The target is the bacterial HTH-type transcriptional regulator MgrA.

Target sequence: MANKQKVYDANFSLRDKAAVLVGCTAQEIANFVERQLKDLDVSREQLGVLHYLDTATTDKMTVNDLRKTLIDDSPNVSRMLNKMVDKGLVRKERQADDQRVVYISLTEKGRQLHGQADQRITGHNLRLSEKDCKTLIELLMKM

Starting binder sequence: PEPSIYAILDAAEPANREFMRRLNEVFDSGNETPESFHEVAQLALKVVRAMREAVEEFERRHQ

Computed backbone of the complex, before any changes:
Amino acid sequence: MANKQKVYDANFSLRDKAAVLVGCTAQEIANFVERQLKDLDVSREQLGVLHYLDTATTDKMTVNDLRKTLIDDSPNVSRMLNKMVDKGLVRKERQADDQRVVYISLTEKGRQLHGQADQRITGHNLRLSEKDCKTLIELLMKM
Amino acid sequence: PEPSIYAILDAAEPANREFMRRLNEVFDSGNETPESFHEVAQLALKVVRAMREAVEEFERRHQ
Repeated sequence: MANKQKVYDANFSLRDKAAVLVGCTAQEIANFVERQLKDLDVSREQLGVLHYLDTATTDKMTVNDLRKTLIDDSPNVSRMLNKMVDKGLVRKERQADDQRVVYISLTEKGRQLHGQADQRITGHNLRLSEKDCKTLIELLMKM
Repeated sequence: PEPSIYAILDAAEPANREFMRRLNEVFDSGNETPESFHEVAQLALKVVRAMREAVEEFERRHQ
């Protein structure tokens, strides 16, 4: 990529160059994720909810459990969940014998959307052999 | 449970934006000195720290 080549060619210390190139590579991955999700009409935060619901060992989570899992205590979580209900991605259910308990669960549409996103993201081509991946992992663990 | 990559990317976005802004500014201004790139490297390490802090916060909430 243009910035990575300019960084590679510039004259500065190898340690700083390695750090800057790691930052550049992280941005490339973030940009790839953004491009793959652009036409799915879903935010990264909403995909986080879908991910947790689809990969949890339980069929549903309480809203309080979701707040813990999302690393986000802001009031925006409730608004986001309502938007997801409006989009048909999740459903809210109050427990019949305890109306203080609100559960969130995936709809079939939500599950399919998460699967589409997952398929697109796992198609990322990290153009490295398995041997090179092992070496890269070892080096990253030292940082 | 494991932290979502989507949540980690969101937590690091402000640091990532600052890193990219400064890197682009160094190239756009032509101020390509070892000192300028050292500053950019420190910003890149802040991105790594932001991601690690997000993972640590997730783990703390699930203890």

All structures and binding effects described here are computed, and none has been measured.

The first mutant of the binder is F19Y/F27E. F19 rests against target V20, G23 and C24, and F27 against target K6 and V7. The mutant ranks far lower than the starting design. Y19 stays beside G23 and hydrogen bonds to the backbone of V20 and C24, while E27 finds no stable partner. Losing the ring at position 27 and putting a hydroxyl into a largely nonpolar patch are both plausible costs.

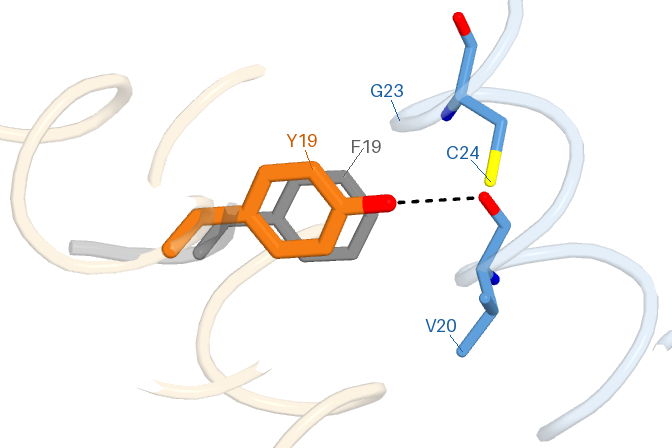
F19Y beside target V20, G23 and C24, with the old side chain in gray, the new one in orange and target residues in blue. Dashes in these pictures mark polar contacts in a single prediction; the text goes by what most predictions agree on, which may be fewer bonds.

In R22K/R61A, R22 has no lasting contact with the target, whereas R61 hydrogen bonds to the backbone of target R67, lies against K68 and I71, and forms a salt bridge with D73. Predicted affinity is essentially unchanged. K22 also stays clear of the target, and A61 only grazes K68. The arginine's contacts may be worth little because they lie near the solvent, where water competes for charged groups.

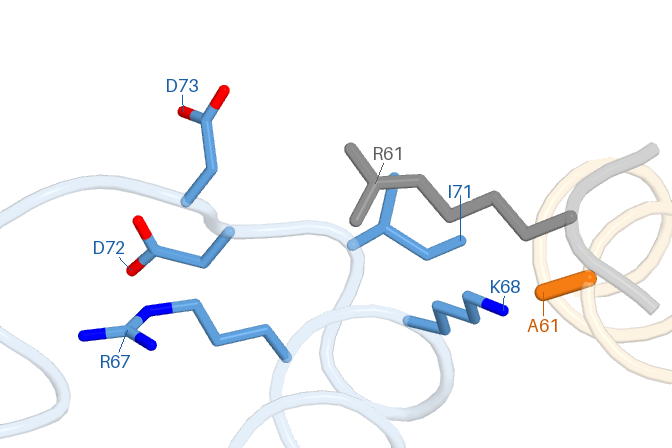
R61A with target R67, K68, I71, D72 and D73.

E13D/F58L shortens an acid that pairs with target R44 and replaces a ring that touches target Y52, T69 and I71. This mutant ranks level with the starting design. D13 keeps the salt bridge, and L58 keeps T69 and I71 but loses Y52. Each edit preserves charge or hydrophobic character, which probably explains the tolerance.

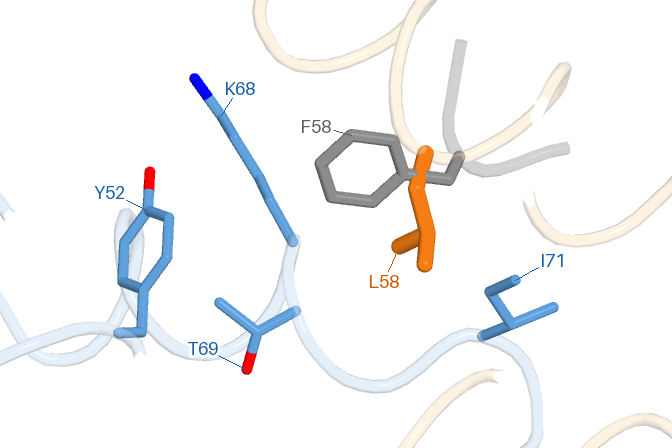
F58L with target Y52, K68, T69 and I71.

S4N/L23M changes a loop serine that sits against target H51 and Y52, with a backbone hydrogen bond to Y52, and a leucine that only brushes target N3, V7, V20 and C24. The mutant is predicted to bind worse. N4 gives up the serine's contacts for a hydrogen bond to the backbone of target G48. M23 settles against V20 and C24, while binder F19 loses C24. Either a shifted loop or competition between M23 and F19 could be responsible.

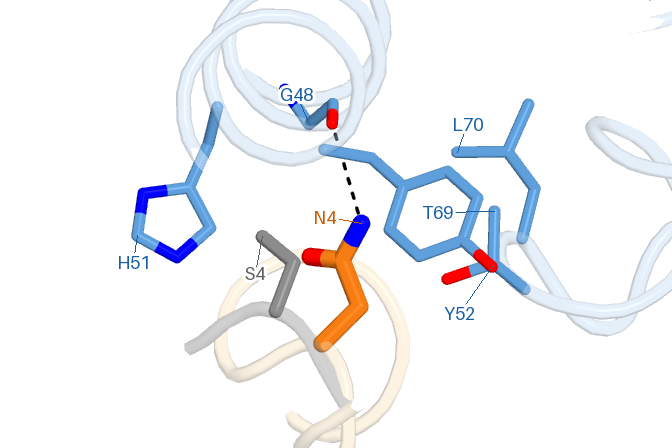
S4N with target G48, H51, Y52, T69 and L70.

A44N/L45I alters neighbors on the binder's second helix, where A44 lightly touches target A19, V20 and G23, and L45 leans on A19. It ranks far lower, and no reliable bound arrangement emerges. There are thus no new contacts to interpret, but asparagine and the beta-branched isoleucine both favor helices less than the residues they replace, and may fit poorly against the target helix.

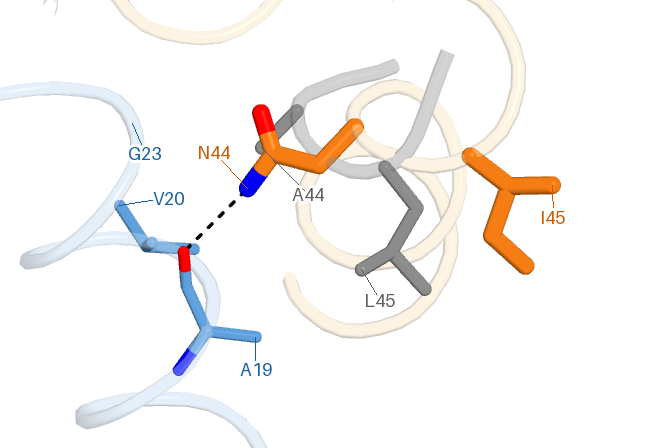
A44N and L45I with target A19, V20 and G23.

D10N/N24D removes one negative charge and adds another. D10 forms a salt bridge with target R44 but also lies near the like-charged E45, and N24 hydrogen bonds to target N3. No real change in affinity is predicted. N10 lies against E45 without the salt bridge, and D24 scarcely reaches N3. Relief of the repulsion may offset the lost polar interactions.

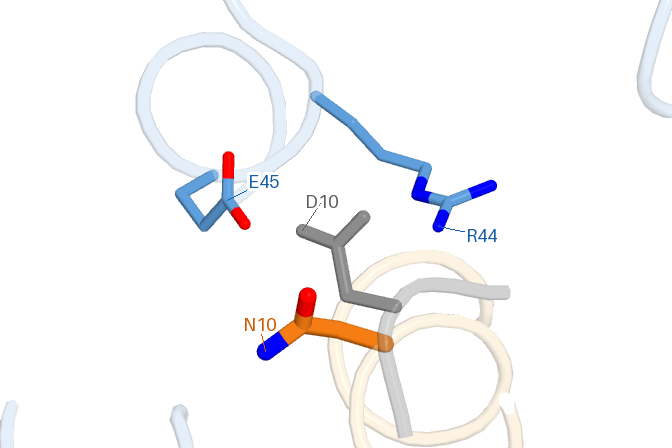
D10N with target R44 and E45.

In F37V/R61E, the edits replace a ring lying on target A10 and F12 and the arginine that reaches target R67, K68, I71 and D73. The result is expected to be a weaker binder. V37 retains only F12, and E61 has no consistent contact. Since R61A was tolerated, losing the arginine is an unlikely explanation by itself. The smaller side chain at 37, or an acid introduced near D73, is more plausible.

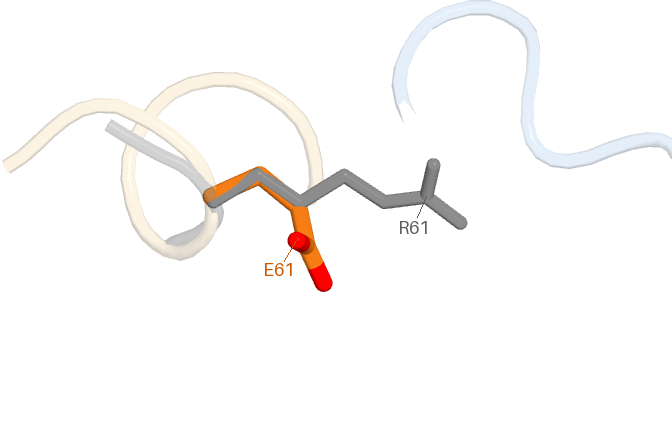
R61E, with the old binder overlaid on the new pose and no target residue near enough to draw.

E2F/F37Y places a ring where E2 just skims target Y52, and adds a hydroxyl to the ring that contacts target A10 and F12. Its rank is about that of the starting design. F2 engages Y52 no more closely than the glutamate did, and Y37 keeps both partners. The added hydrophobic surface apparently goes unused, while the hydroxyl seems easy to accommodate.

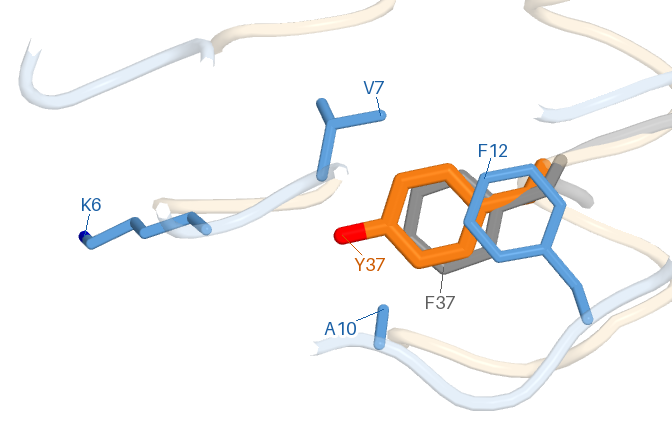
F37Y with target K6, V7, A10 and F12.

D10L/F37Y combines the same edit over target A10 and F12 with replacement of the aspartate beside target R44 and E45. Predicted binding stays about the same. Y37 again preserves the ring's contacts, and L10 rests against R44 and E45, presumably along their aliphatic portions. The salt bridge from position 10 appears dispensable.

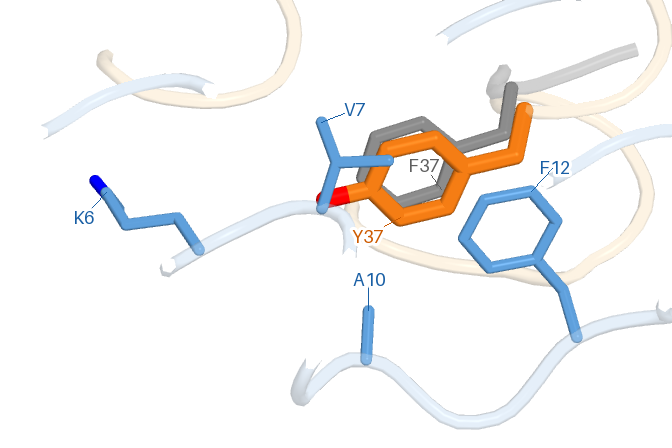
F37Y in the D10L/F37Y mutant, with target K6, V7, A10 and F12.

Y6H/A41G edits both helices. Y6 nestles among target V33, R44, L47 and G48, and A41 sits against target D16. Predicted affinity decreases sharply. H6 touches R44, L47 and I121 but not V33 or G48, and G41 loses D16, only skimming target A19 and V20. A smaller, more polar ring probably fills the site less well, and glycine both removes a methyl group and tends to loosen a helix. Their separate effects are unresolved.

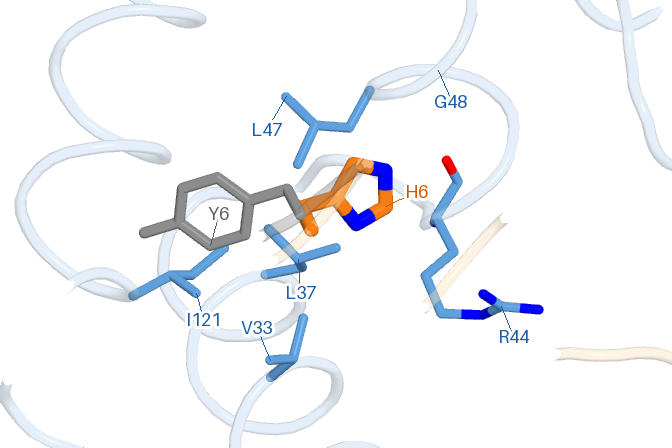
Y6H, with the old binder overlaid on the new pose, and target V33, L37, R44, L47, G48 and I121.

D10K/A41I reverses the charge next to target R44 and E45 and enlarges the alanine facing target D16. The mutant is predicted to bind far worse, and the model cannot place it on the target with confidence. Isoleucine may be too bulky for the space between binder and target helices, although repulsion between K10 and R44 could also contribute.

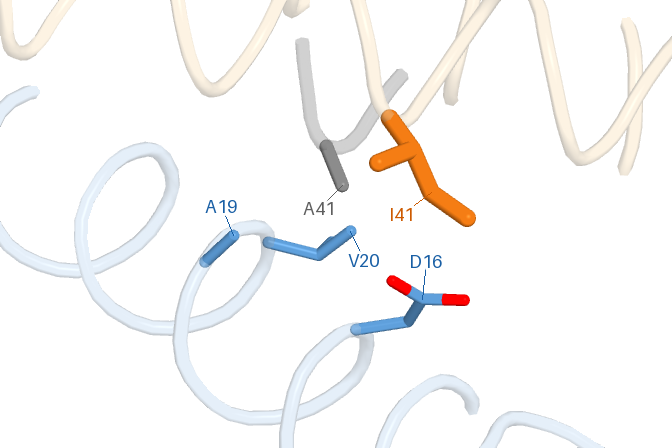
A41I with target D16, A19 and V20.

A7M/D10N lengthens an alanine that hardly reaches target L70 and neutralizes the aspartate near target R44 and E45. It ranks higher than the starting design and becomes the best design so far, so both edits are carried forward. M7 extends to target L70 and I71. N10 lies against R44 and E45 and hydrogen bonds to R44, and binder Y6 gains target H51 and I121. Added hydrophobic contact and reduced repulsion probably both matter. D10N brought no net gain alongside N24D, which hints at a role for M7 without isolating it.

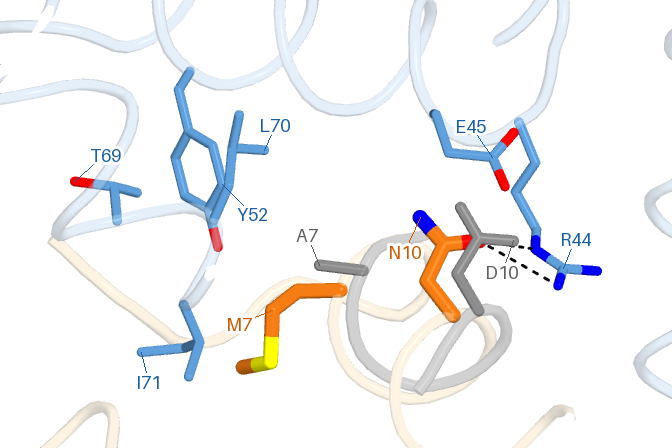
D10N and A7M with target R44, E45, Y52, T69, L70 and I71.

On this new background, A44Q/R61Q replaces the alanine close to target A19, V20 and G23 and the arginine contacting target R67, K68, I71 and D73. Together the edits are expected to hurt. Q44 presses against A19 and G23, and Q61 keeps only K68. Binder L9 loses target A30 and V33, and F19 loses C24. Given the tolerance of R61A, the likelier cause is that the larger residue at 44 displaces the binder.

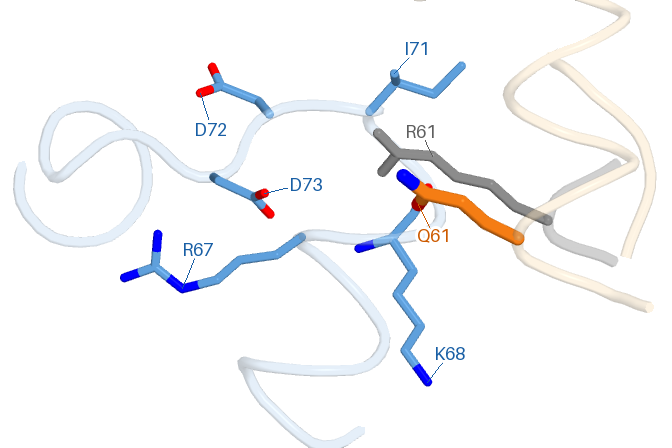
R61Q with target R67, K68, I71, D72 and D73.

Y6L/L9H changes residues a helical turn apart. Y6 now contacts target R44, L47, G48, H51 and I121, and L9 contacts target A30, V33 and R44. This mutant ranks lower than the best design so far. L6 retains only R44 and L47, and H9 makes no persistent contact. Leucine probably cannot span the tyrosine's site, and the polar histidine seems a poor match for A30 and V33.

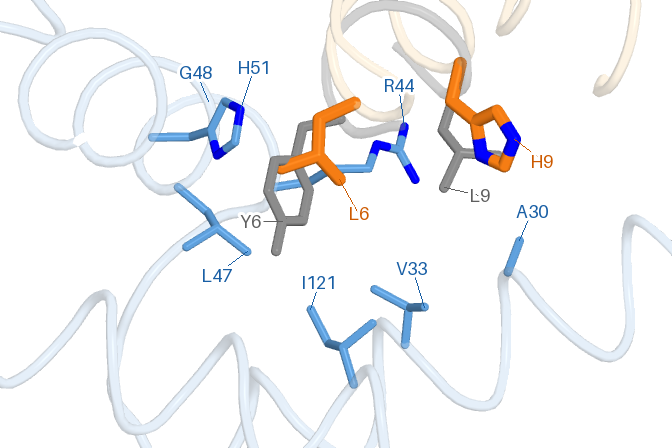
Y6L and L9H with target A30, V33, R44, L47, G48, H51 and I121.

In P3I/N16K, the original proline makes only glancing contact with target Y52, and the asparagine hydrogen bonds to target Q27. Predicted affinity increases, and both edits join A7M/D10N in the best design so far. I3 merely brushes target H51. K16 keeps the hydrogen bond and also lies along Q27 and A30, while binder N10 gains a hydrogen bond to the backbone of target R44. Lysine's long chain plausibly adds nonpolar contact while preserving a donor, though removing the proline may also let the loop adjust.

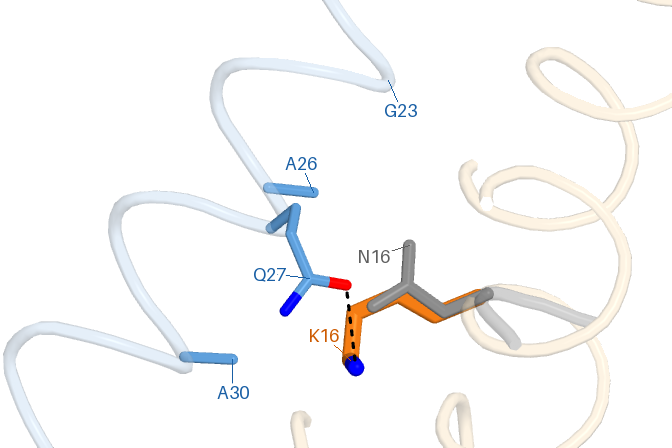
N16K with target G23, A26, Q27 and A30.

N10D/F27M restores the aspartate where N10 hydrogen bonds to the side chain and backbone of target R44, and replaces the ring against target K6 and V7. The mutant is predicted to bind worse than the best design so far. D10 regains its salt bridge, but also its proximity to the negative E45, and binder L9 loses a backbone hydrogen bond to R44. M27 keeps K6 and V7, adds target A2 and forms a backbone hydrogen bond to K6. These contacts point more toward position 10, although methionine may not fully replace the ring.

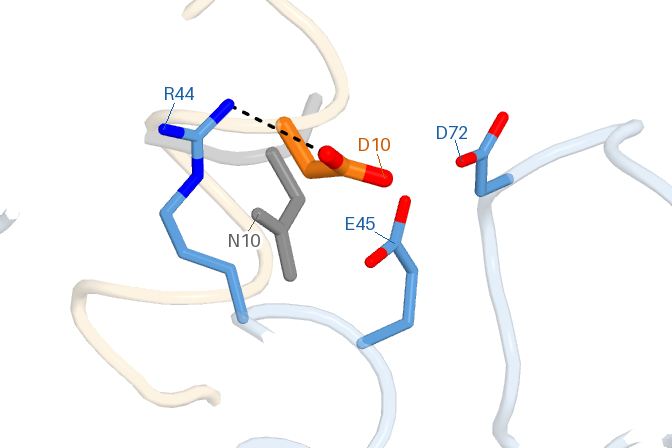
N10D with target R44, E45 and D72.

K16R/R61A exchanges the lysine at target Q27 and A30 for arginine, and truncates R61, which now touches target K68 and hydrogen bonds to its backbone. The ranking hardly moves, and the edits are not kept. R16 lies along target A26, Q27 and A30, but loses the hydrogen bond and approaches the positive R44, so gains and losses may cancel. A61 is out of contact, again suggesting that R61 contributes little.

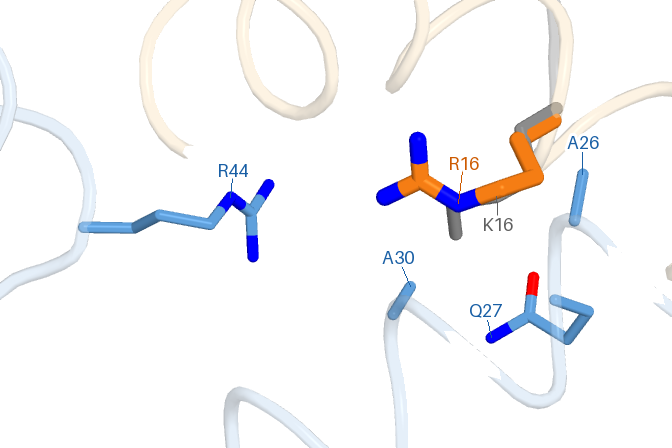
K16R with target A26, Q27, A30 and R44.

F19W/F37M enlarges the ring on target V20, G23 and C24 and removes the one on target A10 and F12. A weaker binder is expected. W19 loses V20, as does binder L23, and M37 keeps only F12, as valine did. Tryptophan may be too large to sit as phenylalanine does, and methionine may cover its patch less well than a ring.

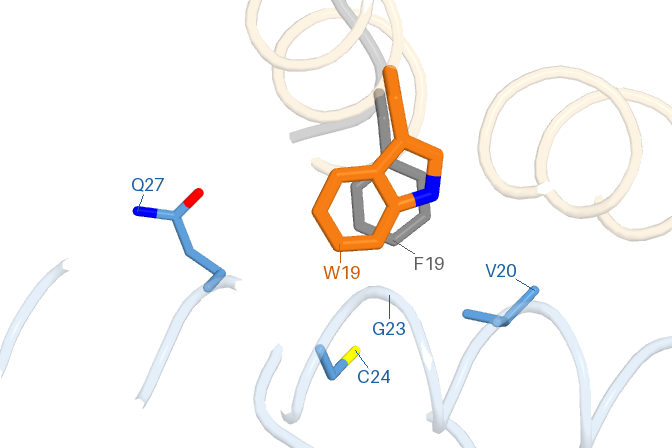
F19W with target V20, G23, C24 and Q27.

S4N/A41L replaces the serine, which now touches only target H51, and the alanine against target D16. It ranks far lower, with no dependable placement on the target. S4N appeared earlier in a mutant with a milder loss that still had a defined pose, whereas A41I also accompanied the loss of a pose. This suggests that position 41 has no room for a large side chain.

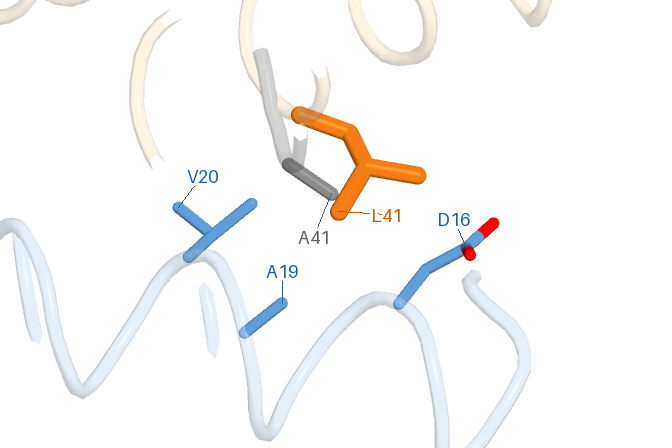
A41L with target D16, A19 and V20.

The best design overall carries P3I/A7M/D10N/N16K. It ranks far higher than the starting design, and its interface is predicted with confidence.

Final binder sequence: PEISIYMILNAAEPAKREFMRRLNEVFDSGNETPESFHEVAQLALKVVRAMREAVEEFERRHQ

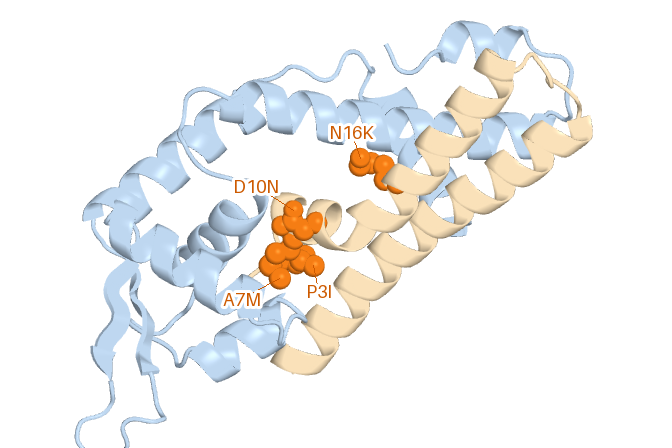
The whole final complex, with the target in pale blue, the binder in pale orange and side chains that differ from the start as orange spheres.

The predictions favor a binder that spreads well-fitted hydrophobic side chains along MgrA, although paired edits leave individual contributions uncertain. Binder Y6 supplies a large ring among target V33, R44, L47, H51 and I121, with L9 alongside on A30 and V33. Phenylalanine is favored at binder position 19, over target V20, G23 and C24, and at 27, against target K6 and V7. Position 37 accepts phenylalanine or tyrosine over target A10 and F12. Methionine at binder position 7 accompanies a predicted gain, though its partner shifts from target L70 and I71 to T69 in the final model.

Among polar residues, the predictions favor neutral asparagine at binder position 10, able to hydrogen bond to target R44 without repelling E45. Position 13 pairs with R44 as either glutamate or aspartate, and position 16 suits a long lysine or arginine along target Q27 and A30. Position 58 tolerates leucine, and R61 can give way to alanine at little predicted cost.

Where the binder's second helix approaches target D16, A19, V20 and G23, the predictions favor alanine at positions 41 and 44, as every mutant that changes either ranks lower. They argue against bulk at these positions, glycine at 41, asparagine at 4, and smaller or more polar replacements for Y6, L9 and F27.